Designing a minibinder for a Bdellovibrio acyl-CoA thioesterase

The target is an acyl-CoA thioesterase from Bdellovibrio sp., or possibly one domain of it. Its site combines an exposed strand edge with a neighbouring hydrophobic patch. All structures and binding effects here are inferred by computation, not observed.

Target sequence: MSEVYKSKMTVLFHQADPAGIMFFAHVFTLAHNAYEGFIQACGFDWKDWFAEPKFLVPIRHSEADYLRPFRAGESYEIEARVTEISSTSFKIHYDFLNGPHKHAVVQMVHTCIDPKTFQKSNLPEEVKLGLKTFYHQSEKLP

Starting binder, 63 residues: GSFEEEVKKAAEIPAEPFLKEVDRMINDPELREKIKEEARKEAEKAIKQGKNPFKIKFDFPFN

Predicted complex (target, then binder):
């Protein structure tokens, strides 16, 4: 019943070196691009989330495993799954795929904070409900 | 004062400090070239060996 958020991207010429290999740091911006589509798939408006937020969910921790090179002109599918949801925080797991090949894994931990006090706060219930649509236990990831 | 302006500016940008660090990695020419060559070599080596060649972590305090 859990959904997987999917988006596609193509490595652009300016993202790669003369040999056509993408600079690995772009994987973080590409994951964040997927994240922006993901929150909309969860039912949230981009402006409410990023431009005029009633709560902030900054990234507390991020890590990436760069497993295979990305090549300019090639396309990859990004699959996003929520693997942790707590009262204040959530974790999103991103797989970057080209067919059967996994090129990278990015994980991002977000923690909710009150924009007035900048203290950790509880995620709104509607946020947790939206995230649950894409929830997968981490031990059952493909 | 100036601190309150810094806090206000941070609150206007919901984007995380990690994206600013990523942008710096991408746009500092000397750093970018050093990191590109290292990452390319590690990625190619790991693929041939079937190992995870390269893990990058960012840890940020939140206020």
């Amino acid at each position: 019943m859990s959904e997987v958020y999917k988006s596609k991207m193509t490595v652009l010429f300016h993202q790669a070196d003369p040999a056509g290999i993408m600079f690995f740091a772009h994987v973080f911006t590409l994951a964040h691009n997927a994240y922006e589509g993901f929150i909309q798939a969860c039912g949230f408006d981009w402006k409410d989330w990023f431009a005029e937020p009633k709560f902030l969910v900054p990234i507390r921790h991020s890590e990436a495993d760069y497993l295979r090179p990305f090549r300019a002109g090639e396309s990859y599918e990004i699959e996003a799954r929520v693997t942790e949801i707590s009262s204040t925080s959530f974790k999103i797991h991103y797989d970057f795929l080209n067919g059967p090949h996994k090129h990278a894994v990015v994980q991002m931990v977000h923690t909710c904070i009150d924009p007035k006090t900048f203290q950790k706060s509880n995620l709104p219930e509607e946020v947790k409900l939206g995230l649950k649509t894409f929830y997968h236990q981490s031990e059952k990831l493909p | 004062g100036s601190f309150e302006e810094e806090v206000k500016k941070a609150a206007e940008i919901p984007a995380e400090p990690f994206l600013k660090e990523v942008d710096r990695m991408i746009n500092d020419p000397e750093l970018r070239e050093k990191i590109k060559e290292e990452a390319r070599k590690e990625a190619e080596k790991a693929i041939k060996q079937g190992k995870n060649p390269f893990k990058i972590k960012f840890d940020f305090p939140f206020n």

The starting binder's two helices cover the patch around target Phe23, Phe24 and Phe28, while its strand pairs with target Ser62 to Tyr66. Each mutant is built on and compared with the current lead, initially this design. Edited residues always belong to the binder.

Problem. In the first helix, Leu19 rests on target His32, and Met25 on target Phe24 and Ala25. Is the Leu19Glu, Met25Gln mutant predicted to bind more tightly than the current lead?

Solution. No, far less tightly. It has no reliable pose. Making these nonpolar contacts polar may be costly, but the edits cannot be judged separately.

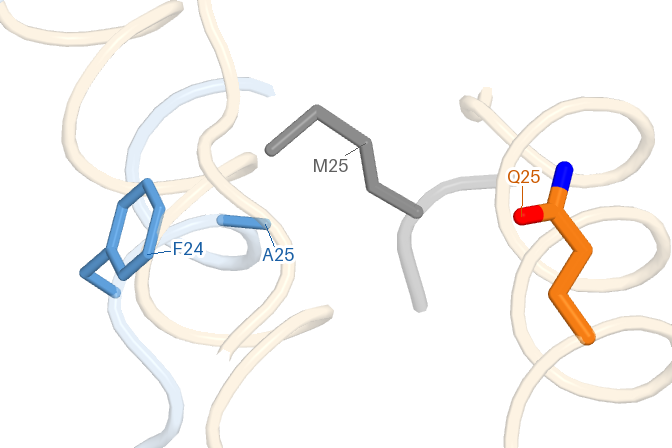
Met25Gln overlaid on the earlier pose beside target Phe24 and Ala25, with the old side chain gray, the new one orange and target residues blue. The close-ups each come from a single predicted structure, whose polar contacts are dashed; the text follows the consensus of the predictions, so the two can differ.

Problem. Pro14 has no lasting contact, and Lys36 in the second helix touches target Phe23. What predicted consequence do Pro14Ile and Lys36His have?

Solution. Essentially none, so neither is kept. Ile14 reaches target Pro53 and Leu56, while His36 hydrogen-bonds to target Asp17 and touches Ile21 and Phe23. These extra contacts bring no clear gain.

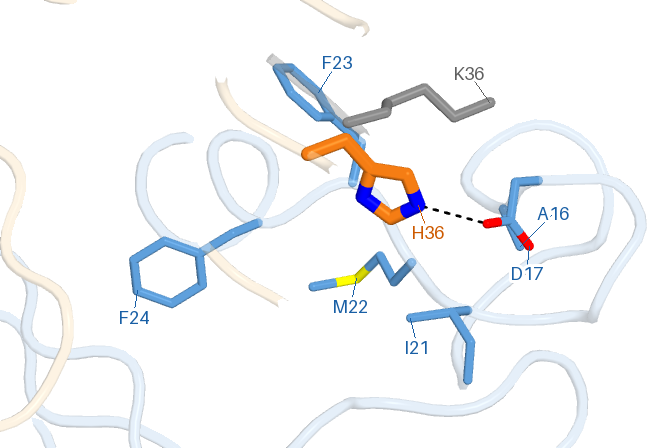
Lys36His near target Asp17, Ile21 and Phe23.

Problem. Pro53 in the strand grazes target Tyr66, and Phe60 shares a backbone hydrogen bond with target Arg60. With Pro53Asn and Phe60Leu, how would the binder fare?

Solution. Likely better, and this mutant becomes the current lead. Asn53 meets target Leu67 and Leu60 keeps the backbone bond, although binder Asp59 loses its hydrogen bond to target His61. Removing proline may regularize the strand, but neither edit is isolated.

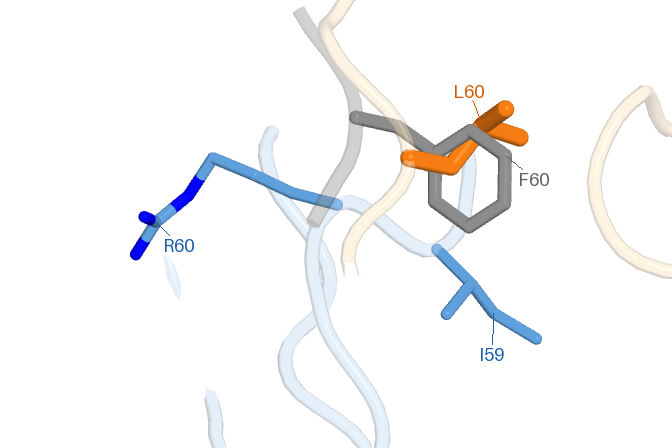
Phe60Leu beside target Ile59 and Arg60.

Problem. In the current lead, Pro14 touches target Ala51 and Pro53, Met25 touches target Ala25, and Asp59 brushes target Arg60 and His61. Report the expected outcome of Pro14Leu, Met25Gln and Asp59Ile.

Solution. Likely greatly improved, and all three pass into the current lead. The binder shifts, none of the new residues holds a steady contact, and packing against target Phe23, Phe24 and Thr29 is lost, so contacts do not explain the gain. Leucine may suit the helix better than proline. Gln25 is tolerated here, which casts suspicion on the earlier Leu19Glu.

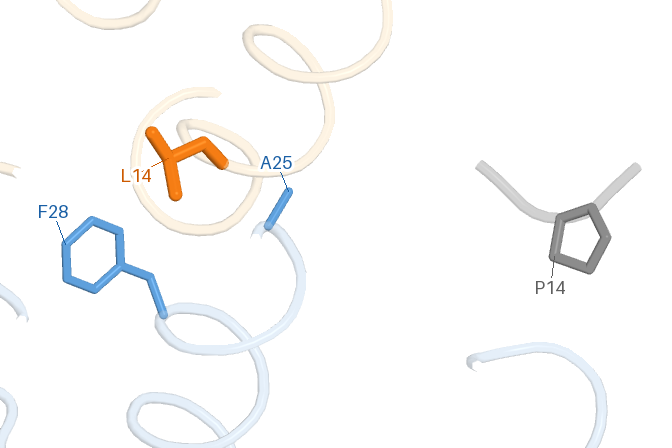
Pro14Leu near target Ala25 and Phe28, with the old binder overlaid on the new pose.

Problem. Neither Glu21 in the first helix nor Asp28 in the following loop steadily touches the target. Are Glu21Gln and Asp28Asn likely to strengthen binding?

Solution. No, they are probably neutral, and are not kept. In a shifted pose, Gln21 lies against target Pro58 and Ile59 and hydrogen-bonds to the latter's backbone, while Asn28 stays free. Both negative charges seem dispensable.

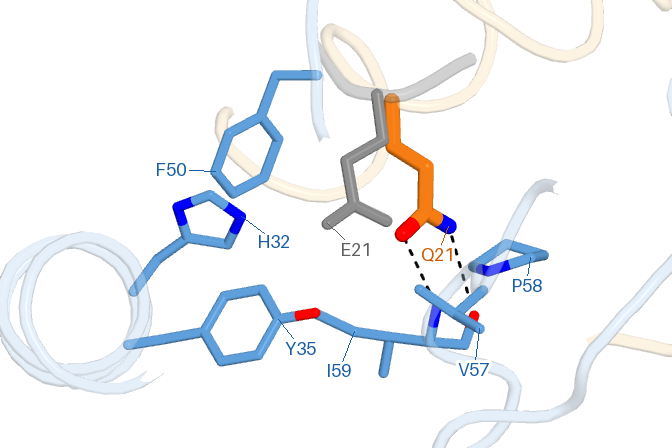
Glu21Gln near target Pro58 and Ile59.

Problem. Phe18 in the first helix rests on target Ile59, while Leu14 and Glu21 lack steady contacts. Do Leu14Trp, Phe18Tyr and Glu21Asp enhance predicted binding?

Solution. No, they reduce it sharply. The pose moves, Trp14 meets target Phe28, Tyr18 only skims target Ile59, and Asp21 grazes target Pro58. A hydroxyl may suit that nonpolar contact poorly, though the other edits could be responsible.

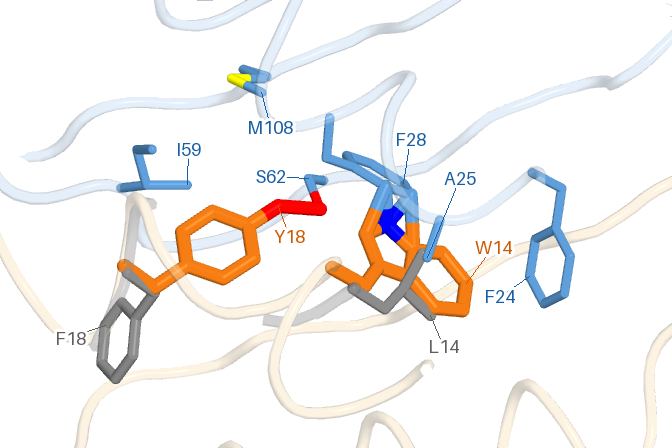
Phe18Tyr and Leu14Trp near target Phe24, Phe28 and Ile59.

Problem. Ile13 in the first helix and Pro61 and Phe62 in the tail hold no steady contacts. Is the Ile13Gly, Pro61Val, Phe62Leu mutant predicted to bind more tightly?

Solution. No, much less tightly. No dependable pose emerges. Glycine may loosen the helix, and losing proline may loosen the tail.

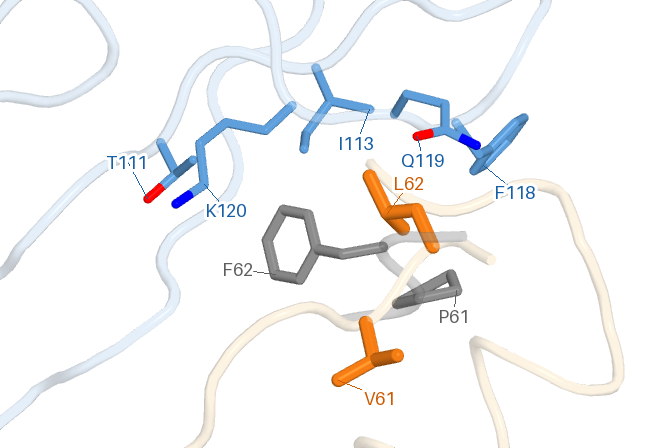
Phe62Leu and Pro61Val near target Thr111, Ile113 and Phe118.

Problem. Pro17 in the first helix and Lys55 in the strand have no lasting target partners. What predicted consequence do Pro17Ser and Lys55Arg have?

Solution. Binding becomes far weaker, with no settled pose. Arginine preserves the charge, so the lost proline, which may shape the helix, is the likelier cause.

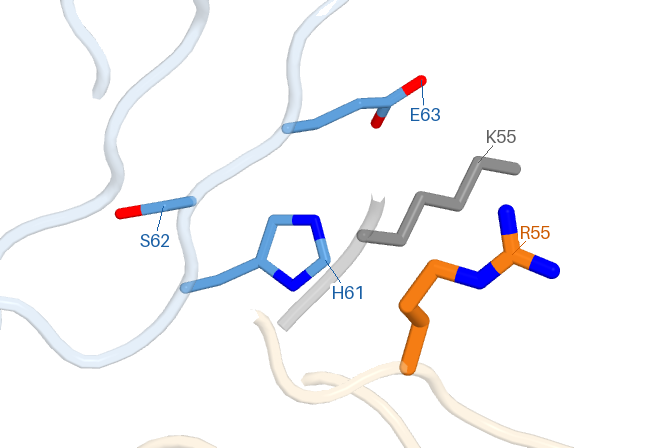
Lys55Arg overlaid on the earlier pose beside target His61, Ser62 and Glu63.

Problem. Arg24, also in the first helix, is as free of steady contacts as Pro17. With Pro17Phe and Arg24Lys, how would the binder fare?

Solution. Likely much worse. Phe17 lands on target Thr29 and His32, and Lys24 hydrogen-bonds to the backbone of target Ala51, but the binder moves and Phe18 leaves target Ile59. The new packing may come at the expense of a more useful contact.

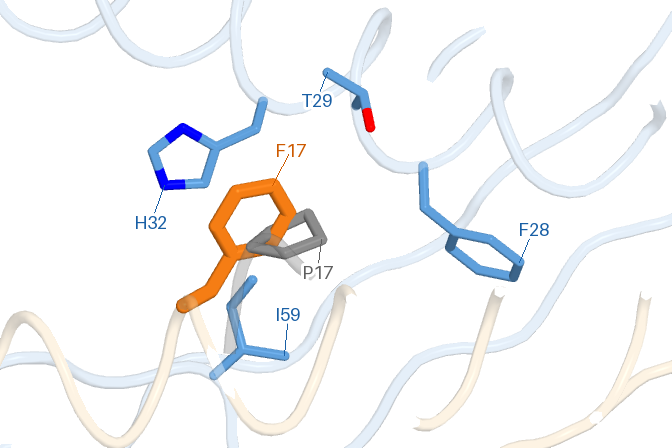
Pro17Phe near target Thr29 and His32.

Problem. Phe58 in the strand grazes target Ser62, while Pro17 and Glu21 lack steady contacts. Report the expected outcome of Pro17Ala, Glu21Val and Phe58Tyr.

Solution. Likely severely impaired, with no reliable pose. Small, polar and aromatic replacements for Pro17 have now all accompanied losses, suggesting a structural role, though none is tested alone.

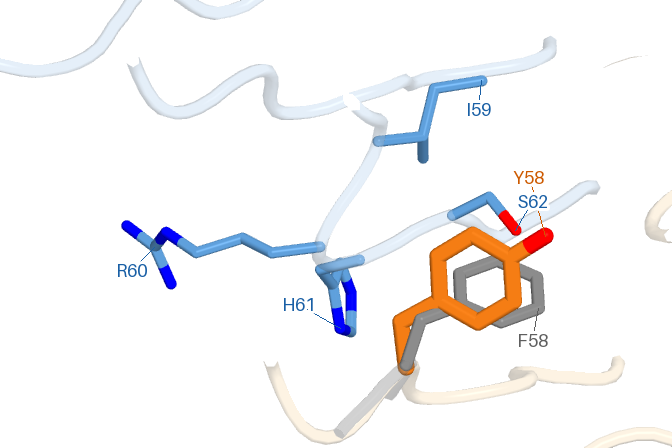
Phe58Tyr beside target Ile59 to Ser62.

Problem. Asn52, just before the strand, and Phe62 in the tail make no steady contacts. Are Asn52Ala and Phe62Gly likely to strengthen binding?

Solution. No, they probably weaken it greatly. In a shifted pose, the Ala52 backbone pairs with target Tyr66, and the Gly62 backbone hydrogen-bonds to target Gln119. These bonds may not repay the lost aromatic ring and added flexibility.

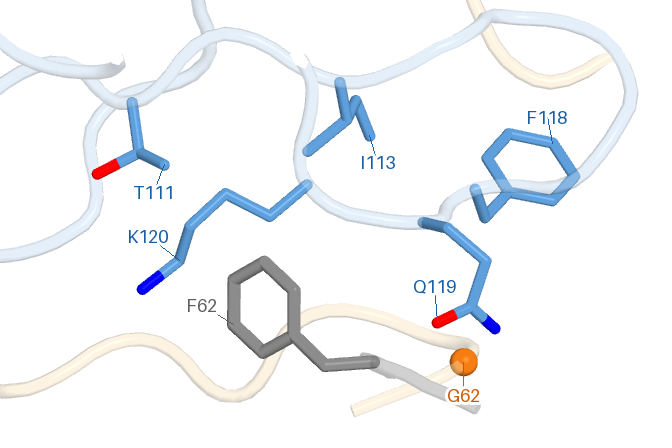
Phe62Gly near target Phe118 and Gln119.

Problem. Leu14 and Ile35 in the helices and Leu60 in the tail have no lasting target contacts. Do Leu14Glu, Ile35Thr and Leu60Arg enhance predicted binding?

Solution. No, they reduce it drastically, leaving no dependable pose. These hydrophobic residues may support the binder's fold, and a new arginine could be repelled by target Arg60.

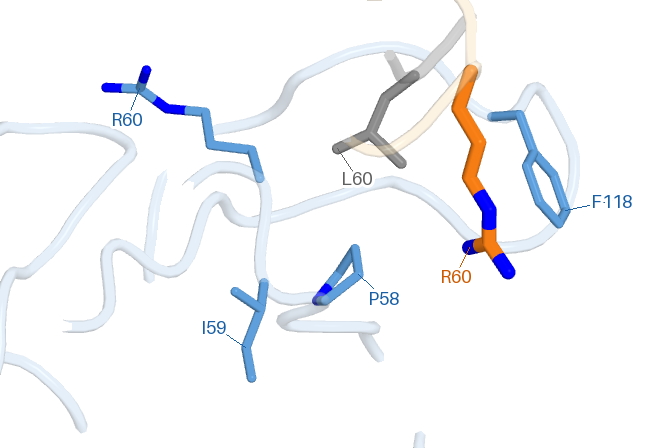
Leu60Arg near target Ile59, Arg60 and Phe118.

Problem. Leu14, Arg24 and the strand's Asn53 all lack steady contacts. Is the Leu14Ile, Arg24Ser, Asn53Leu mutant predicted to bind more tightly?

Solution. No, far less tightly. Ile14 nestles against target Phe24, Ala25 and Phe28, Leu53 touches target Asp65, and Ser24 stays free. Binder Lys57 now approaches target Arg60, so repulsion may contribute, as may the lower helix propensity of isoleucine and serine.

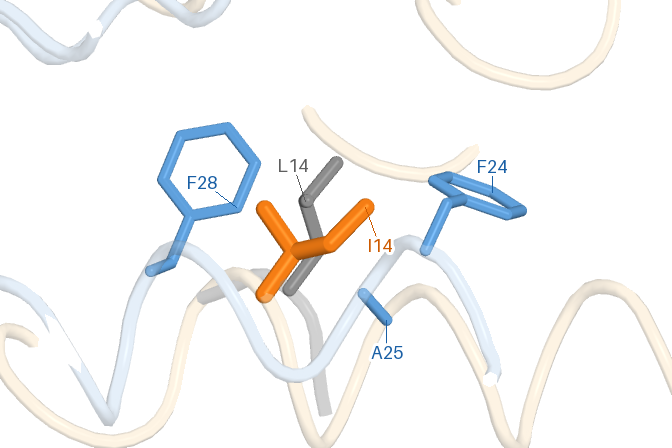
Leu14Ile beside target Phe24, Ala25 and Phe28.

Problem. Phe18 lies against target Ile59, and Pro61 has no steady partner. What predicted consequence do Phe18Asn and Pro61Tyr have?

Solution. Binding becomes much weaker, with no settled pose. Small, polar asparagine probably cannot cover an isoleucine as a phenyl ring does, although Tyr61 may share the blame.

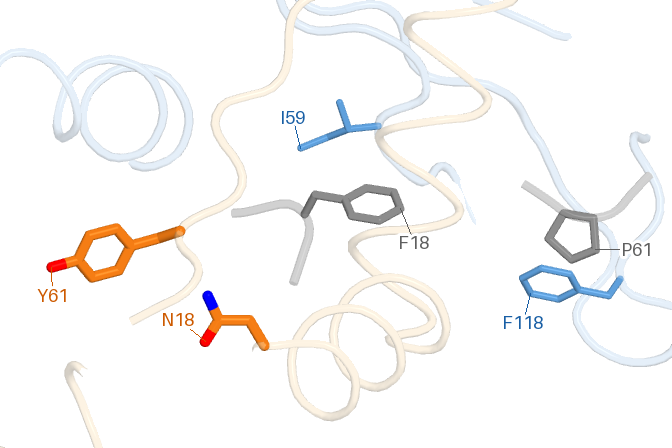
Phe18Asn and Pro61Tyr overlaid on the earlier pose near target Ile59 and Phe118.

Problem. In the strand, Asn53 has no steady contact and Phe58 brushes target Ser62. With Asn53Lys and Phe58Gln, how would the binder fare?

Solution. Likely worse. The pose shifts, Lys53 forms a salt bridge with target Asp65, and Gln58 touches target Arg60 and pairs with its backbone. Exposed polar bonds compete with water and may not make up for the missing ring.

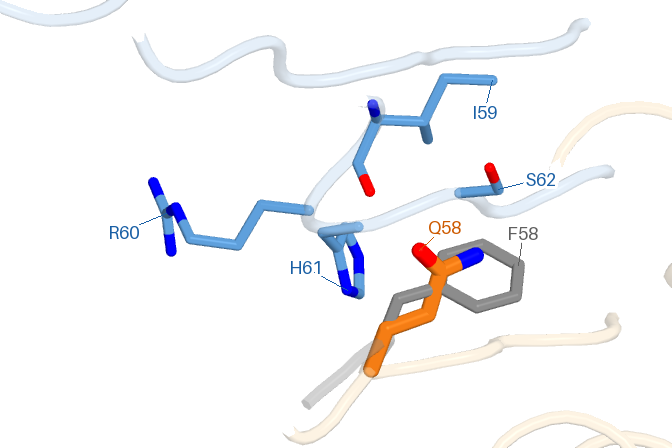
Phe58Gln beside target Arg60 and Ser62.

Problem. Ile35 has no lasting target contact, and Phe58 just reaches target Ser62. Report the expected outcome of Ile35Arg and Phe58Leu.

Solution. Likely badly impaired, with no reliable pose. A charge at position 35 may disturb packing between the helices, and leucine may fill less space than Phe58 needs to.

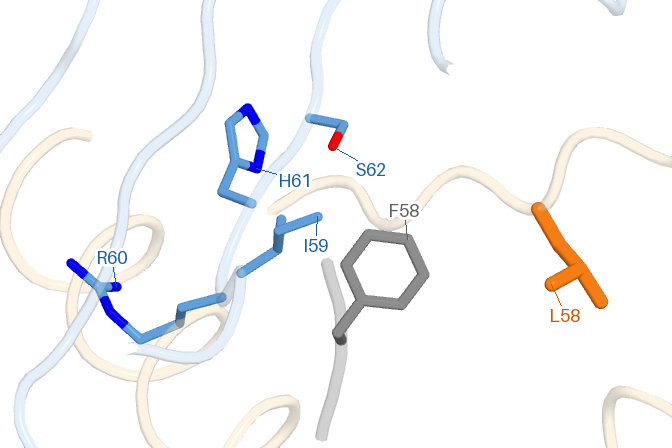
Phe58Leu overlaid on the earlier pose beside target Ile59 to Ser62.

Problem. Glu21 in the first helix and Ile47 in the second hold no steady contacts. Are Glu21Asp and Ile47Phe likely to strengthen binding?

Solution. No, they probably weaken it substantially. The binder shifts, Phe47 meets target Phe23 and Phe24, and Asp21 skims target His32, Pro58 and Ile59. Both Asp21 mutants fare poorly, perhaps because aspartate suits helices less well than glutamate or glutamine.

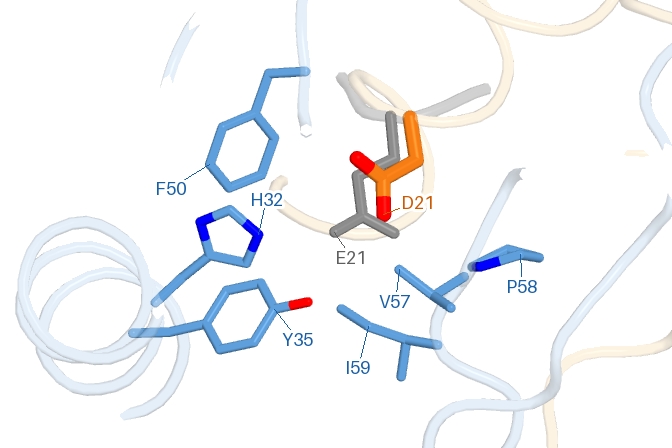
Glu21Asp near target His32, Pro58 and Ile59.

Problem. Arg24, Phe62 and the strand's Ile56 have no steady target partners. Do Arg24Lys, Ile56Asp and Phe62Leu enhance predicted binding?

Solution. No, they reduce it greatly, and no dependable pose remains. Aspartate is a poor strand former and may put charge on a hydrophobic face, but both other edits also appear in earlier losing mutants.

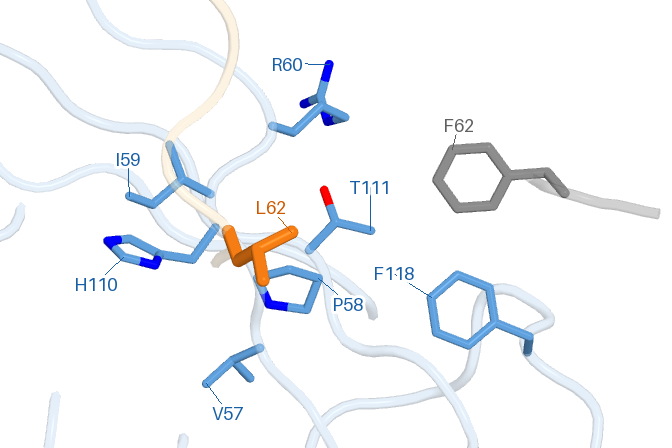
Phe62Leu overlaid on the earlier pose near target Arg60, Thr111 and Phe118.

The best design overall carries Pro14Leu, Met25Gln, Pro53Asn, Asp59Ile and Phe60Leu. It is predicted to bind far better than the starting binder, and its interface is modelled with confidence.

Final binder: GSFEEEVKKAAEILAEPFLKEVDRQINDPELREKIKEEARKEAEKAIKQGKNNFKIKFILPFN

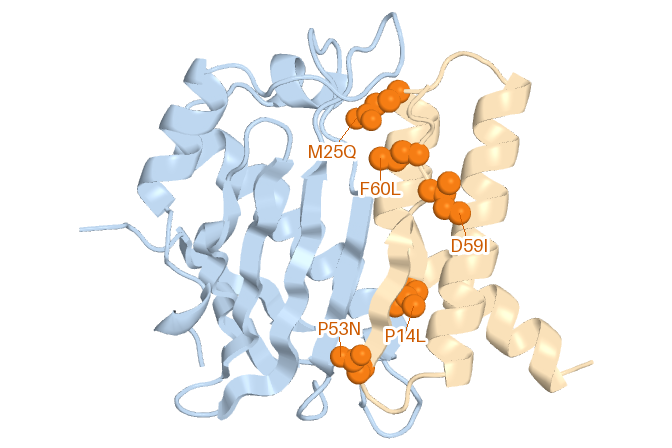
The final complex, with the target pale blue, the binder pale orange and side chains that differ from the start as orange spheres.

The predictions favor an interface carried by binder Phe18 on target Ile59 and binder Phe54 on target Tyr66, with binder Phe58 just reaching target Ser62. Phenylalanine is the supported choice at all three, although position 54 is never varied and every edit at 18 or 58 comes with others.

Elsewhere in the binder, they favor leucine at 14, proline at 17, asparagine at 53 and glutamate or glutamine at 21, along with keeping Arg24, Pro61, Phe62 and the hydrophobic Ile35, Ile56 and Leu60. These preferences rest on grouped edits and may reflect the fold more than direct contact. They argue against polar replacements for Phe18 or Phe58, charges at those hydrophobic positions, and glycine in the first helix or tail. Extra packing on the target's Phe23, Phe24 and Phe28 patch, or a salt bridge to its Asp65, does not ensure stronger predicted binding.